Q: What is the target?

A: A phage tail terminator protein from Zoogloea sp. The sequence may cover just one domain.

Q: The binder is an antibody Fv, with heavy (HC) and light (LC) chains each numbered sequentially.
Target sequence: MIPDLPSVVTARLRAECAVLRDVGSAAGLDAVEDHLAAVPAAYVIPLAERPTEPPTAAQFSQLVDVAVGVVVVVSNASAYGERDISELVAVRRAVFAALLSWVPEGCLQGFAFGGGCLIKLSNNLLWWQDDFVTNYQEVL
Starting design: VH: QVQLQESGPGLVKPSQTLSLTCTVSGYSIPSSYVLNWIRQHPGKGLEWIGYITNYGATVYNPSLKSRVTISRDTSKNQFSLKLSSVTAADTAVYYCARREFFDDYWGQGTLVTVSS VL: DVVMTQSPLSLPVTLGQPASISCRSSQSLLDSDIPIVPEWFQQRPGQSPRLLIYGDSIRASGVPDRFSGSGSGTDFTLKISRVEAEDVGVYYCYQNVQLPYTFGQGTKLEIK

Predicted starting complex, target first:
């Protein structure tokens, strides 16, 4: 039985990413928007699970791929009114350093990077999501 | 399974607007993913044009930003690409592509030729 | 913009032999100490591109284990341990870490 993976990732980010002023987990992006307190911030959301192969009569377990999103929120302004992507880069570096190759409790492999994208821009905030993939064994 | 299909005119005259539609079918769209437009010039490589998110935010390649618009019609499960003021350099096969968390999906591509 | 430069651009290979394609980024994709690698796509003749490799060398669904990716910093490699006839096509490296997303110019793999 895998523990609540968003909670596990949230705890890891809180422990390893000093640059983040707030870290949490949420069911989705809309829930994050309602509770944004401070930036730079990171929020872990569940994305997907996929069994990789159906069990046979002889199997008591099944490998499950799992994806989580880490949504980082940073200020989108600089002292001169230009967009400042250096904070985004620094925050993403910290998240990647904490998560890549780290094997969460209950998982079989370290997280791998699954891609990232800009989710949205507000007047003063940049929202970026990076996806991370691992797997676990489910006992049937 | 998700299937993507590009459609639109195959021939566009210079200075006109290229307009393409990507129709998504197969099953419901996952909650957190983007639809990319990518083109492939004749005998050359791939160029990322831009994307639109599930939330309607758009991001464009700066080289095309002044001429490109990507939009969506969620009621029809369709996405569109418009590229204005086209020239012969815009002749390419145009793809819509969707990355899900473990796999990607590409349309078959549609050739658009810009010629007098 | 991050420029992805592939070499060689044309790669004739004998069936059953290994093949190796290099990709170099104009700057680290985020940090040279963090193991981020570009993605690799295959485009068979007459087909749309197909994801081969993403993440830390994860093969996409249906990709044979003879394909592997590696690298760090700015230097990355796609390897095919034993080339088969179905491997003919053009291979692209691709980064989706920093906007705008960018492809390499492609490497055409041919059976000689």
């Amino acid at each position: 039985m895998i523990p609540d993976l968003p909670s596990v990732v949230t705890a890891r980010l809180r422990a390893e990413c000093a640059v983040l002023r707030d870290v949490g987990s949420a069911a989705g992006l809309d829930a994050v928007e309602d509770h944004l307190a401070a930036v730079p911030a990171a929020y872990v959301i569940p994305l997907a699970e996929r069994p990789t192969e159906p069990p046979t009569a002889a199997q008591f377990s099944q490998l499950v791929d799992v994806a989580v999103g880490v949504v980082v929120v940073v200020s989108n302004a600089s002292a001169y009114g230009e967009r400042d992507i250096s904070e985004l880069v620094a925050v993403r570096r910290a998240v990647f350093a904490a998560l890549l190759s780290w094997v969460p409790e209950g998982c079989l492999q370290g997280f791998a990077f699954g891609g990232g994208c800009l989710i949205k821009l507000s007047n003063n905030l940049l929202w970026w999501q990076d996806d991370f993939v691992t797997n676990y064994q489910e006992v049937l | 399974q998700v299937q993507l299909q590009e459609s639109g005119p195959g021939l566009v005259k210079p200075s006109q607007t290229l307009s393409l539609t990507c129709t998504v079918s197969g099953y419901s769209i996952p909650s957190s993913y983007v639809l990319n437009w990518i083109r492939q010039h004749p005998g050359k490589g791939l160029e990322w044009i831009g994307y639109i998110t599930n939330y309607g935010a758009t991001v464009y390649n700066p080289s095309l930003k002044s001429r490109v618009t990507i939009s969506r019609d969620t009621s029809k499960n369709q996405f569109s690409l418009k590229l204005s003021s086209v020239t012969a350099a815009d002749t390419a096969v145009y793809y819509c592509a969707r990355r899900e968390f473990f796999d990607d999906y590409w349309g078959q591509g549609t050739l658009v030729t810009v010629s007098s | 913009d991050v420029v992805m430069t592939q070499s060689p651009l044309s790669l004739p290979v004998t069936l059953g032999q290994p093949a190796s394609i290099s990709c170099r980024s104009s700057q680290s994709l985020l940090d040279s100490d963090i193991p981020i690698v570009p993605e690799w796509f295959q485009q068979r003749p007459g087909q749309s591109p197909r994801l081969l490799i993403y993440g830390d060398s994860i093969r996409a669904s249906g990709v044979p284990d003879r394909f592997s990716g590696s690298g760090s910093g700015t230097d990355f490699t796609l390897k095919i341990s034993r080339v088969e006839a179905e491997d003919v096509g053009v291979y692209y490296c691709y980064q989706n870490v920093q906007l705008p997303y960018t492809f390499g110019q492609g490497t055409k793999l041919e059976i000689k």
Where is the site?

A: Mainly across strands bearing R50, A112 to L121 and V133, plus a helix bearing R92, R93 and F96. Residues without a chain label are the target's. All structures and effects of edits here are inferred from computer predictions, not measured. Each variant is compared with the baseline, the best design so far.

Q: HC T53 grazes L118 and I119, while HC F101 rests against L47, A48, A67 and D131. Do HC T53->I and HC F101->L strengthen the predicted hold?

A: No, predicted binding gets far weaker, with no reliable pose. Losing a hydroxyl or a broad ring could matter, but the two effects can't be separated.

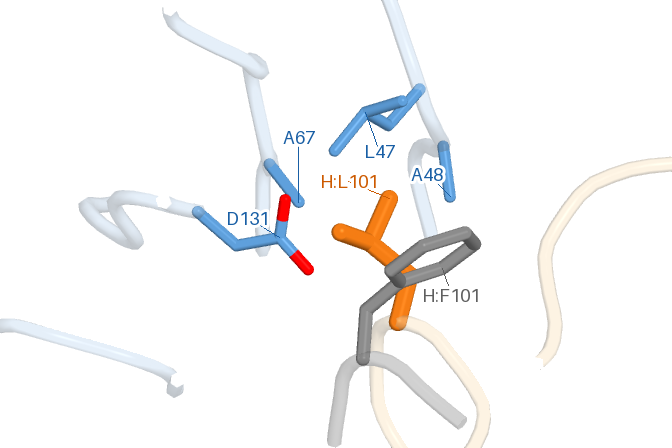
HC F101->L, overlaid on the earlier pose, near L47, A48, A67 and D131, with the old side chain gray, the new orange and target residues blue. These views use one predicted model apiece and draw its polar contacts as dashes; the description keeps to bonds found in a majority of the models.

Q: LC Y54, in the framework, brushes F113 and G114, and LC S61 brushes R50. With LC Y54->A and LC S61->K, would modelled binding get stronger?

A: No, it would weaken sharply. No dependable pose emerges. Removing the ring may leave a gap, or lysine may repel R50.

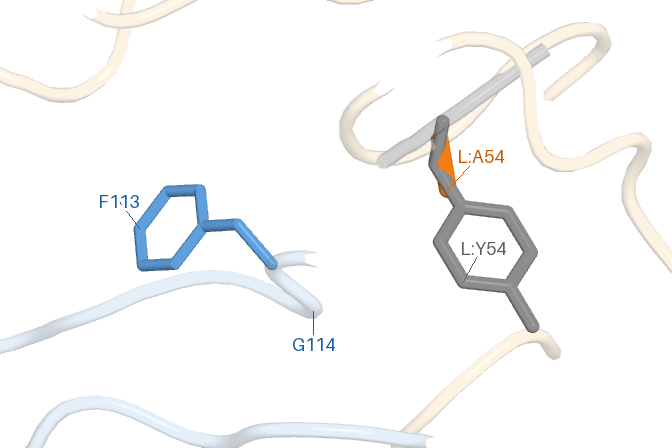
LC Y54->A, overlaid on the earlier pose, near F113 and G114.

Q: LC I36 leans on F96. Any binding benefit from LC I36->E?

A: None. It's a large predicted liability, leaving the pose uncertain. Burying a charge against this aromatic ring is probably costly.

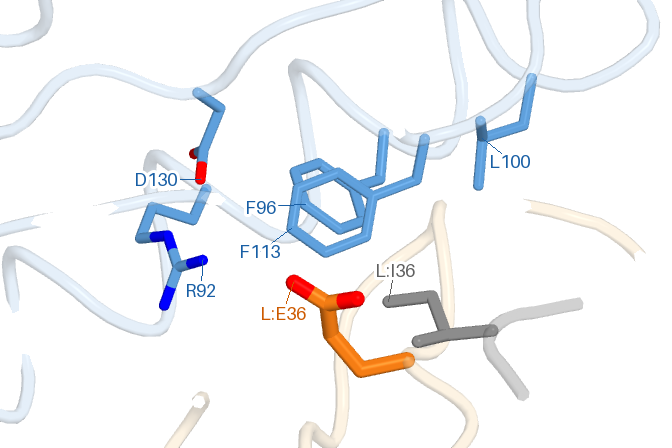
LC I36->E, overlaid on the earlier pose, near R92, F96 and L100.

Q: LC Y101 hydrogen-bonds to G116's backbone, and LC Y54 skims F113 and G114. True or false: LC Y54->E with LC Y101->L would favor predicted binding.

A: False; the pair would strongly disfavor it, and no credible pose results. Leucine lacks tyrosine's hydrogen-bonding hydroxyl, and glutamate may suit the nonpolar surroundings poorly. Either could be responsible.

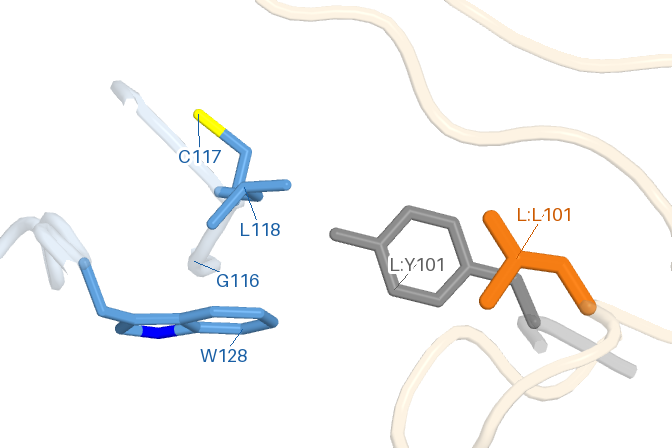
LC Y101->L near G116, C117, L118 and W128.

Q: LC V97 touches F113, and its backbone hydrogen-bonds to R92. Does LC V97->E strengthen the modelled grip?

A: No, predicted binding gets much weaker, without a settled pose. Despite the nearby arginine, a carboxylate seems ill suited beside F113.

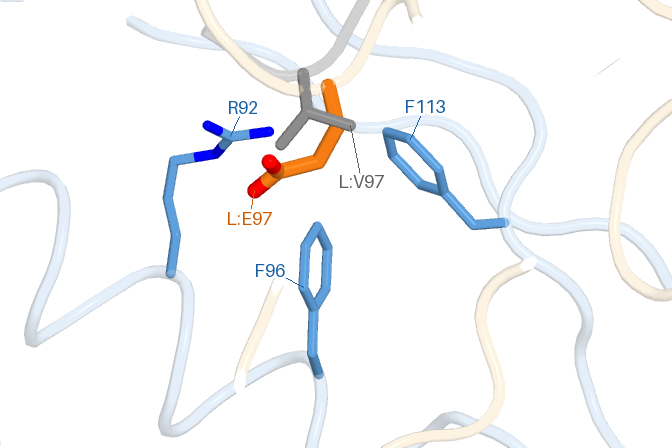
LC V97->E near R92, F96 and F113.

Q: LC I58 sits against A112. If the binder carried LC I58->R, would predicted binding get stronger?

A: Yes, it would, and this becomes the baseline. Arginine contacts A112 and V133 and hydrogen-bonds to the backbones of G110 and V133. Its length likely preserves nonpolar contact while bringing polar partners within reach.

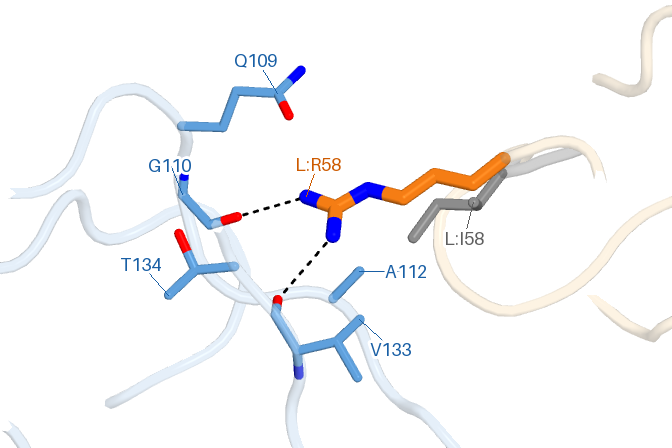
LC I58->R near G110, A112 and V133.

Q: HC A57 now touches I119, while LC D33 has no consistent partner. Any benefit from HC A57->L with LC D33->E?

A: Yes, a predicted benefit, and both carry forward. Leucine spans L118, I119 and K120, while LC E33 stays unengaged. HC Y55, HC V59 and LC D56 lose contact with I119, L118 and A112, respectively. Fuller coverage by leucine is the likelier cause, though it isn't isolated.

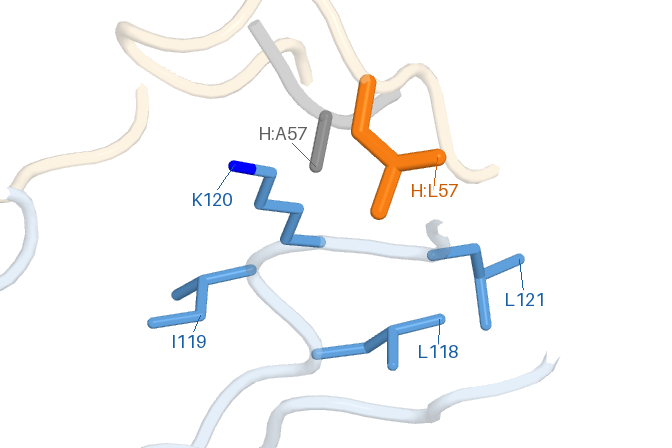
HC A57->L near L118, I119, K120 and L121.

Q: HC F101 covers L47, A48, A67 and D131, and LC S32 has no regular contact. LC R58 hydrogen-bonds to Q109 and G110 and touches A112 and V133. True or false: HC F101->P, LC S32->G and LC R58->I would favor modelled binding.

A: False; they would heavily disfavor it, leaving no trustworthy pose. The helpful arginine is gone, and proline and glycine may also reshape their loops.

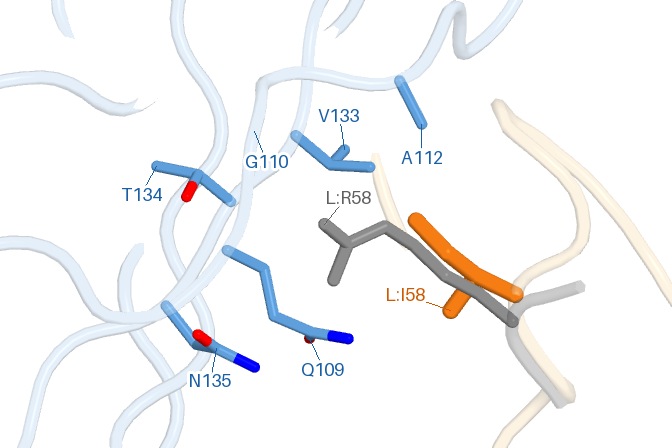
LC R58->I, overlaid on the earlier pose, near Q109, G110, A112 and V133.

Q: HC F102 nestles among A48, R50, D65, V66, A67 and V133, and LC D31 forms a salt bridge with R93. Do HC F102->L and LC D31->E strengthen the predicted hold?

A: No, predicted binding gets far weaker. Leucine keeps only D65 and V133, and the salt bridge disappears. HC V34 also loses C117, and LC L30 loses R92 and F96. These chemically mild swaps suggest that shape and reach matter at one or both positions.

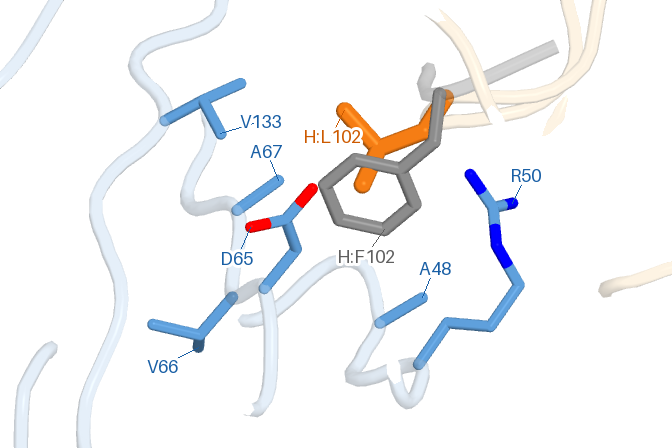
HC F102->L near R50, D65, A67 and V133.

Q: HC F102 occupies that same patch, and LC Y54 now lies against V133. With HC F102->H and LC Y54->M, would modelled binding get stronger?

A: No, it would weaken greatly, with no convincing pose. Histidine is more polar and methionine more flexible, so either may fit less well around V133.

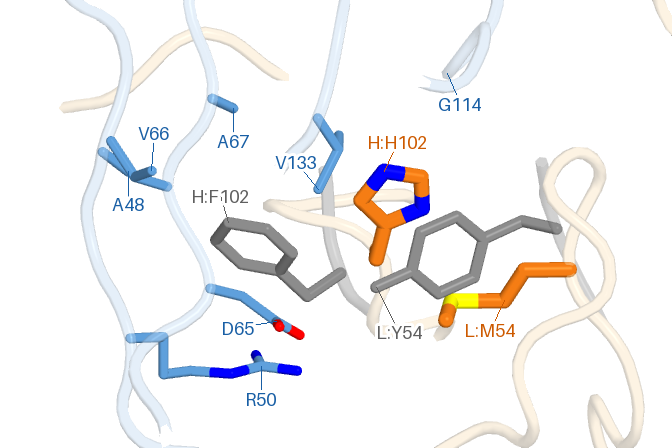
HC F102->H and LC Y54->M near R50, D65, G114 and V133.

Q: HC Y55 touches L29 and K120 and hydrogen-bonds to D30. Any binding benefit from HC Y55->F?

A: No predicted benefit, no harm, so it isn't adopted. The ring keeps only L29, suggesting that the hydrogen bond adds little.

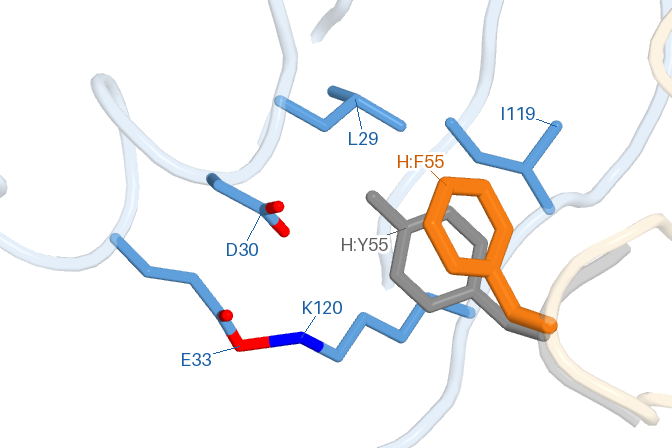
HC Y55->F near L29, D30 and K120.

Q: HC V34 touches C117, HC Y55 has those same partners, and LC Q98 has no stable contact. True or false: HC V34->P, HC Y55->F and LC Q98->E would favor predicted binding.

A: True, and all join the baseline. Proline keeps C117, phenylalanine keeps L29 and K120, and glutamate stays unengaged. HC Y33 gains a hydrogen bond to D131, and HC R99 one to G114's backbone, while HC F102 loses A48. Proline may position its loop better, but the credit can't be assigned.

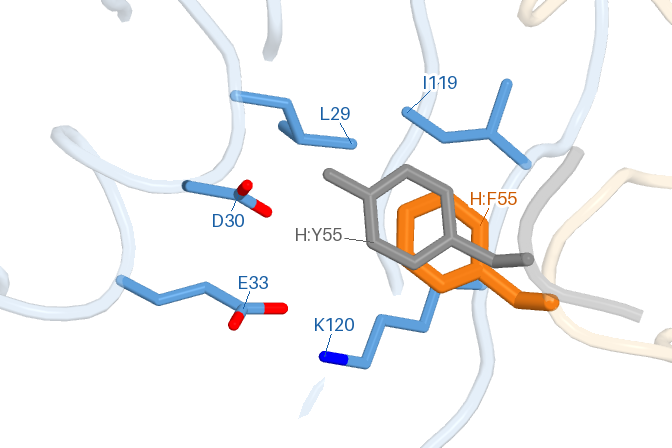
HC Y55->F near L29, D30 and K120.

Q: HC V59 only grazes L118. Does HC V59->Y strengthen the modelled grip?

A: No, predicted binding stays roughly where it was, and the baseline stands. Tyrosine finds no lasting partner, though HC F102 regains A48. The position seems peripheral.

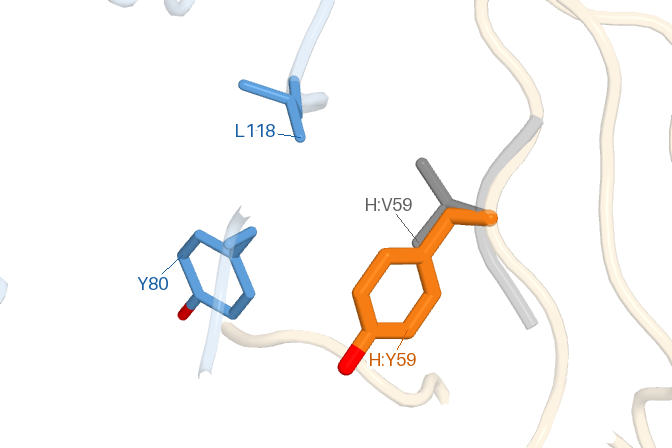
HC V59->Y near Y80 and L118.

Q: HC L57 covers L118 to L121, and LC V97 engages R92 and F113. With HC L57->G and LC V97->S, would predicted binding get stronger?

A: No, it would weaken instead. Serine keeps valine's contacts, but glycine only skims I119 and K120, and HC R99's bond to G114 goes. Lost leucine coverage is the likelier cause, though not isolated.

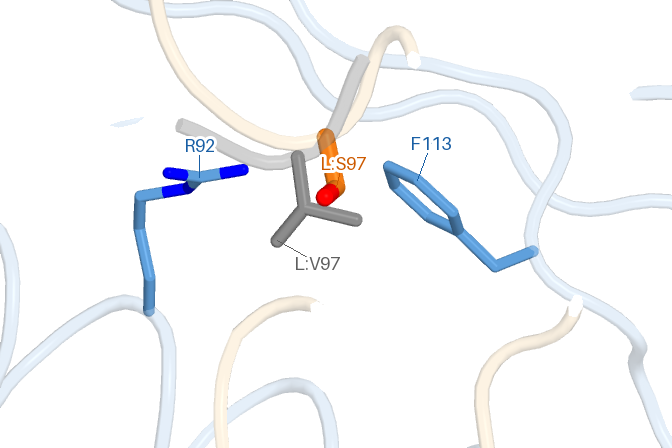
LC V97->S near R92 and F113.

Q: HC L57 covers that stretch, and LC L30 touches R92, R93 and F96. LC R58 now salt-bridges D65 and engages A112 and V133. Any benefit from HC L57->A, LC L30->E and LC R58->I?

A: None. They're a major predicted liability, and the pose shifts. Alanine keeps only L121, isoleucine only V133, and glutamate disengages. Weakening separate parts of the interface at once probably adds up.

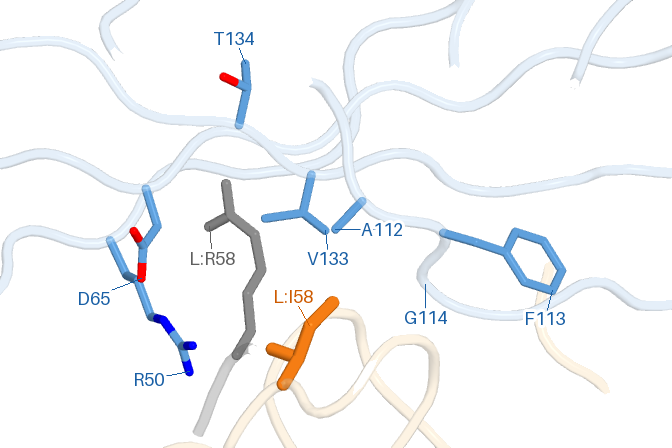
LC R58->I near D65, A112 and V133.

Q: HC F101 meets L47, A48, A67 and D131, and LC R58 holds D65, A112 and V133. True or false: HC F101->I with LC R58->N would favor modelled binding.

A: False; it would be about unchanged, so neither is kept. Isoleucine contacts A67, G114, D131 and V133, while asparagine merely brushes Q109, A112 and V133. LC R59's backbone gains a hydrogen bond to R50. New contacts may offset the losses, so neither original residue looks indispensable.

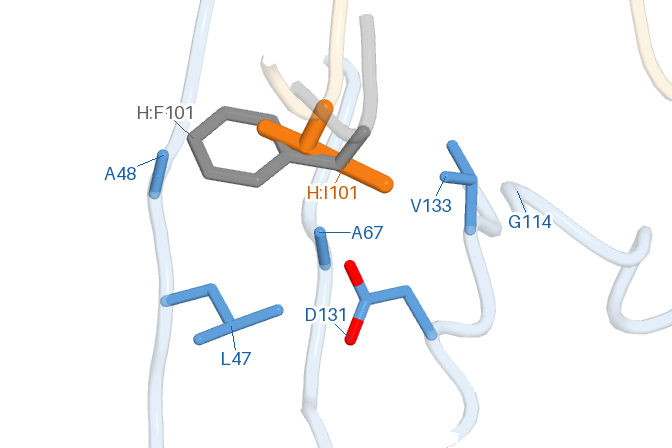
HC F101->I near A67, G114, D131 and V133.

Q: LC L30 touches R92, R93 and F96, and LC I34 touches R93, F96, A97 and L100. Do LC L30->I and LC I34->F strengthen the predicted hold?

A: No, predicted binding stays about level, and the baseline remains. Isoleucine keeps only F96, while phenylalanine retains its predecessor's partners. This helix seems to tolerate different hydrophobic shapes.

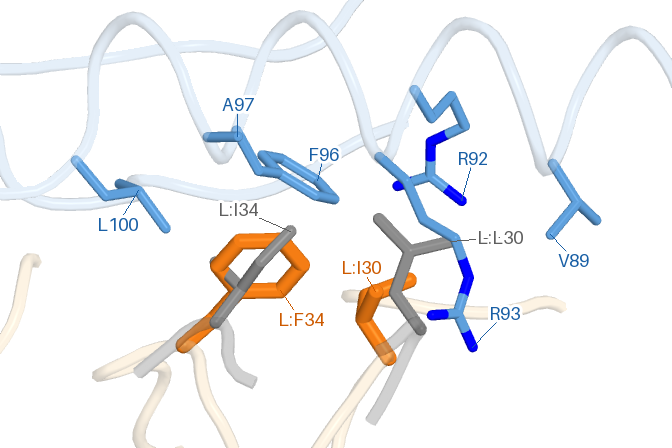
LC L30->I and LC I34->F near R92, R93, F96 and L100.

Q: Which design is best overall?

A: The one carrying HC V34->P, HC Y55->F, HC A57->L, LC D33->E, LC I58->R and LC Q98->E. Its predicted binding is far better than the start's, with a confidently modelled interface.
Final design: VH: QVQLQESGPGLVKPSQTLSLTCTVSGYSIPSSYPLNWIRQHPGKGLEWIGYITNFGLTVYNPSLKSRVTISRDTSKNQFSLKLSSVTAADTAVYYCARREFFDDYWGQGTLVTVSS VL: DVVMTQSPLSLPVTLGQPASISCRSSQSLLDSEIPIVPEWFQQRPGQSPRLLIYGDSRRASGVPDRFSGSGSGTDFTLKISRVEAEDVGVYYCYQNVELPYTFGQGTKLEIK

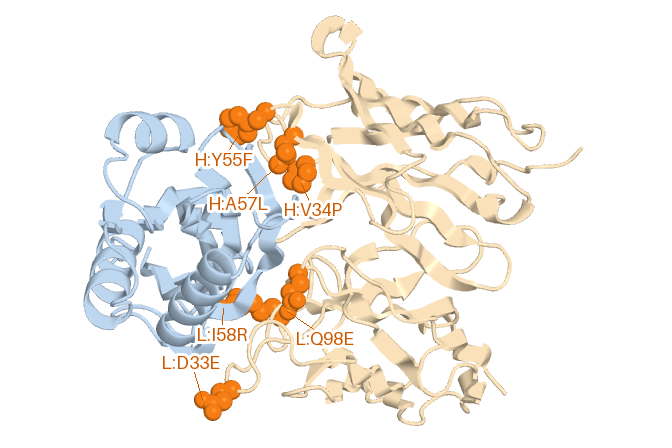
The final complex, with the target pale blue, the binder pale orange and side chains differing from the start as orange spheres.

Q: What does this target want from a binder?

A: The predictions favor hydrophobic coverage supported by polar anchors. Coverage comes from HC F101 and HC F102 around A67, HC L57 along L118 to L121, and LC L30, LC I34 and LC I36 around F96. Anchors include LC D31 with R93, HC D103 with R50, and backbone hydrogen bonds to the strand running from F113 to I119, including LC Y101's. Arginine is favored over isoleucine at LC 58.

They most clearly disfavor glutamate at LC 36 and LC 97, beside the target's aromatic rings. Replacing HC F102 or LC Y54, or shrinking HC L57, also looks risky, though those edits always come with others.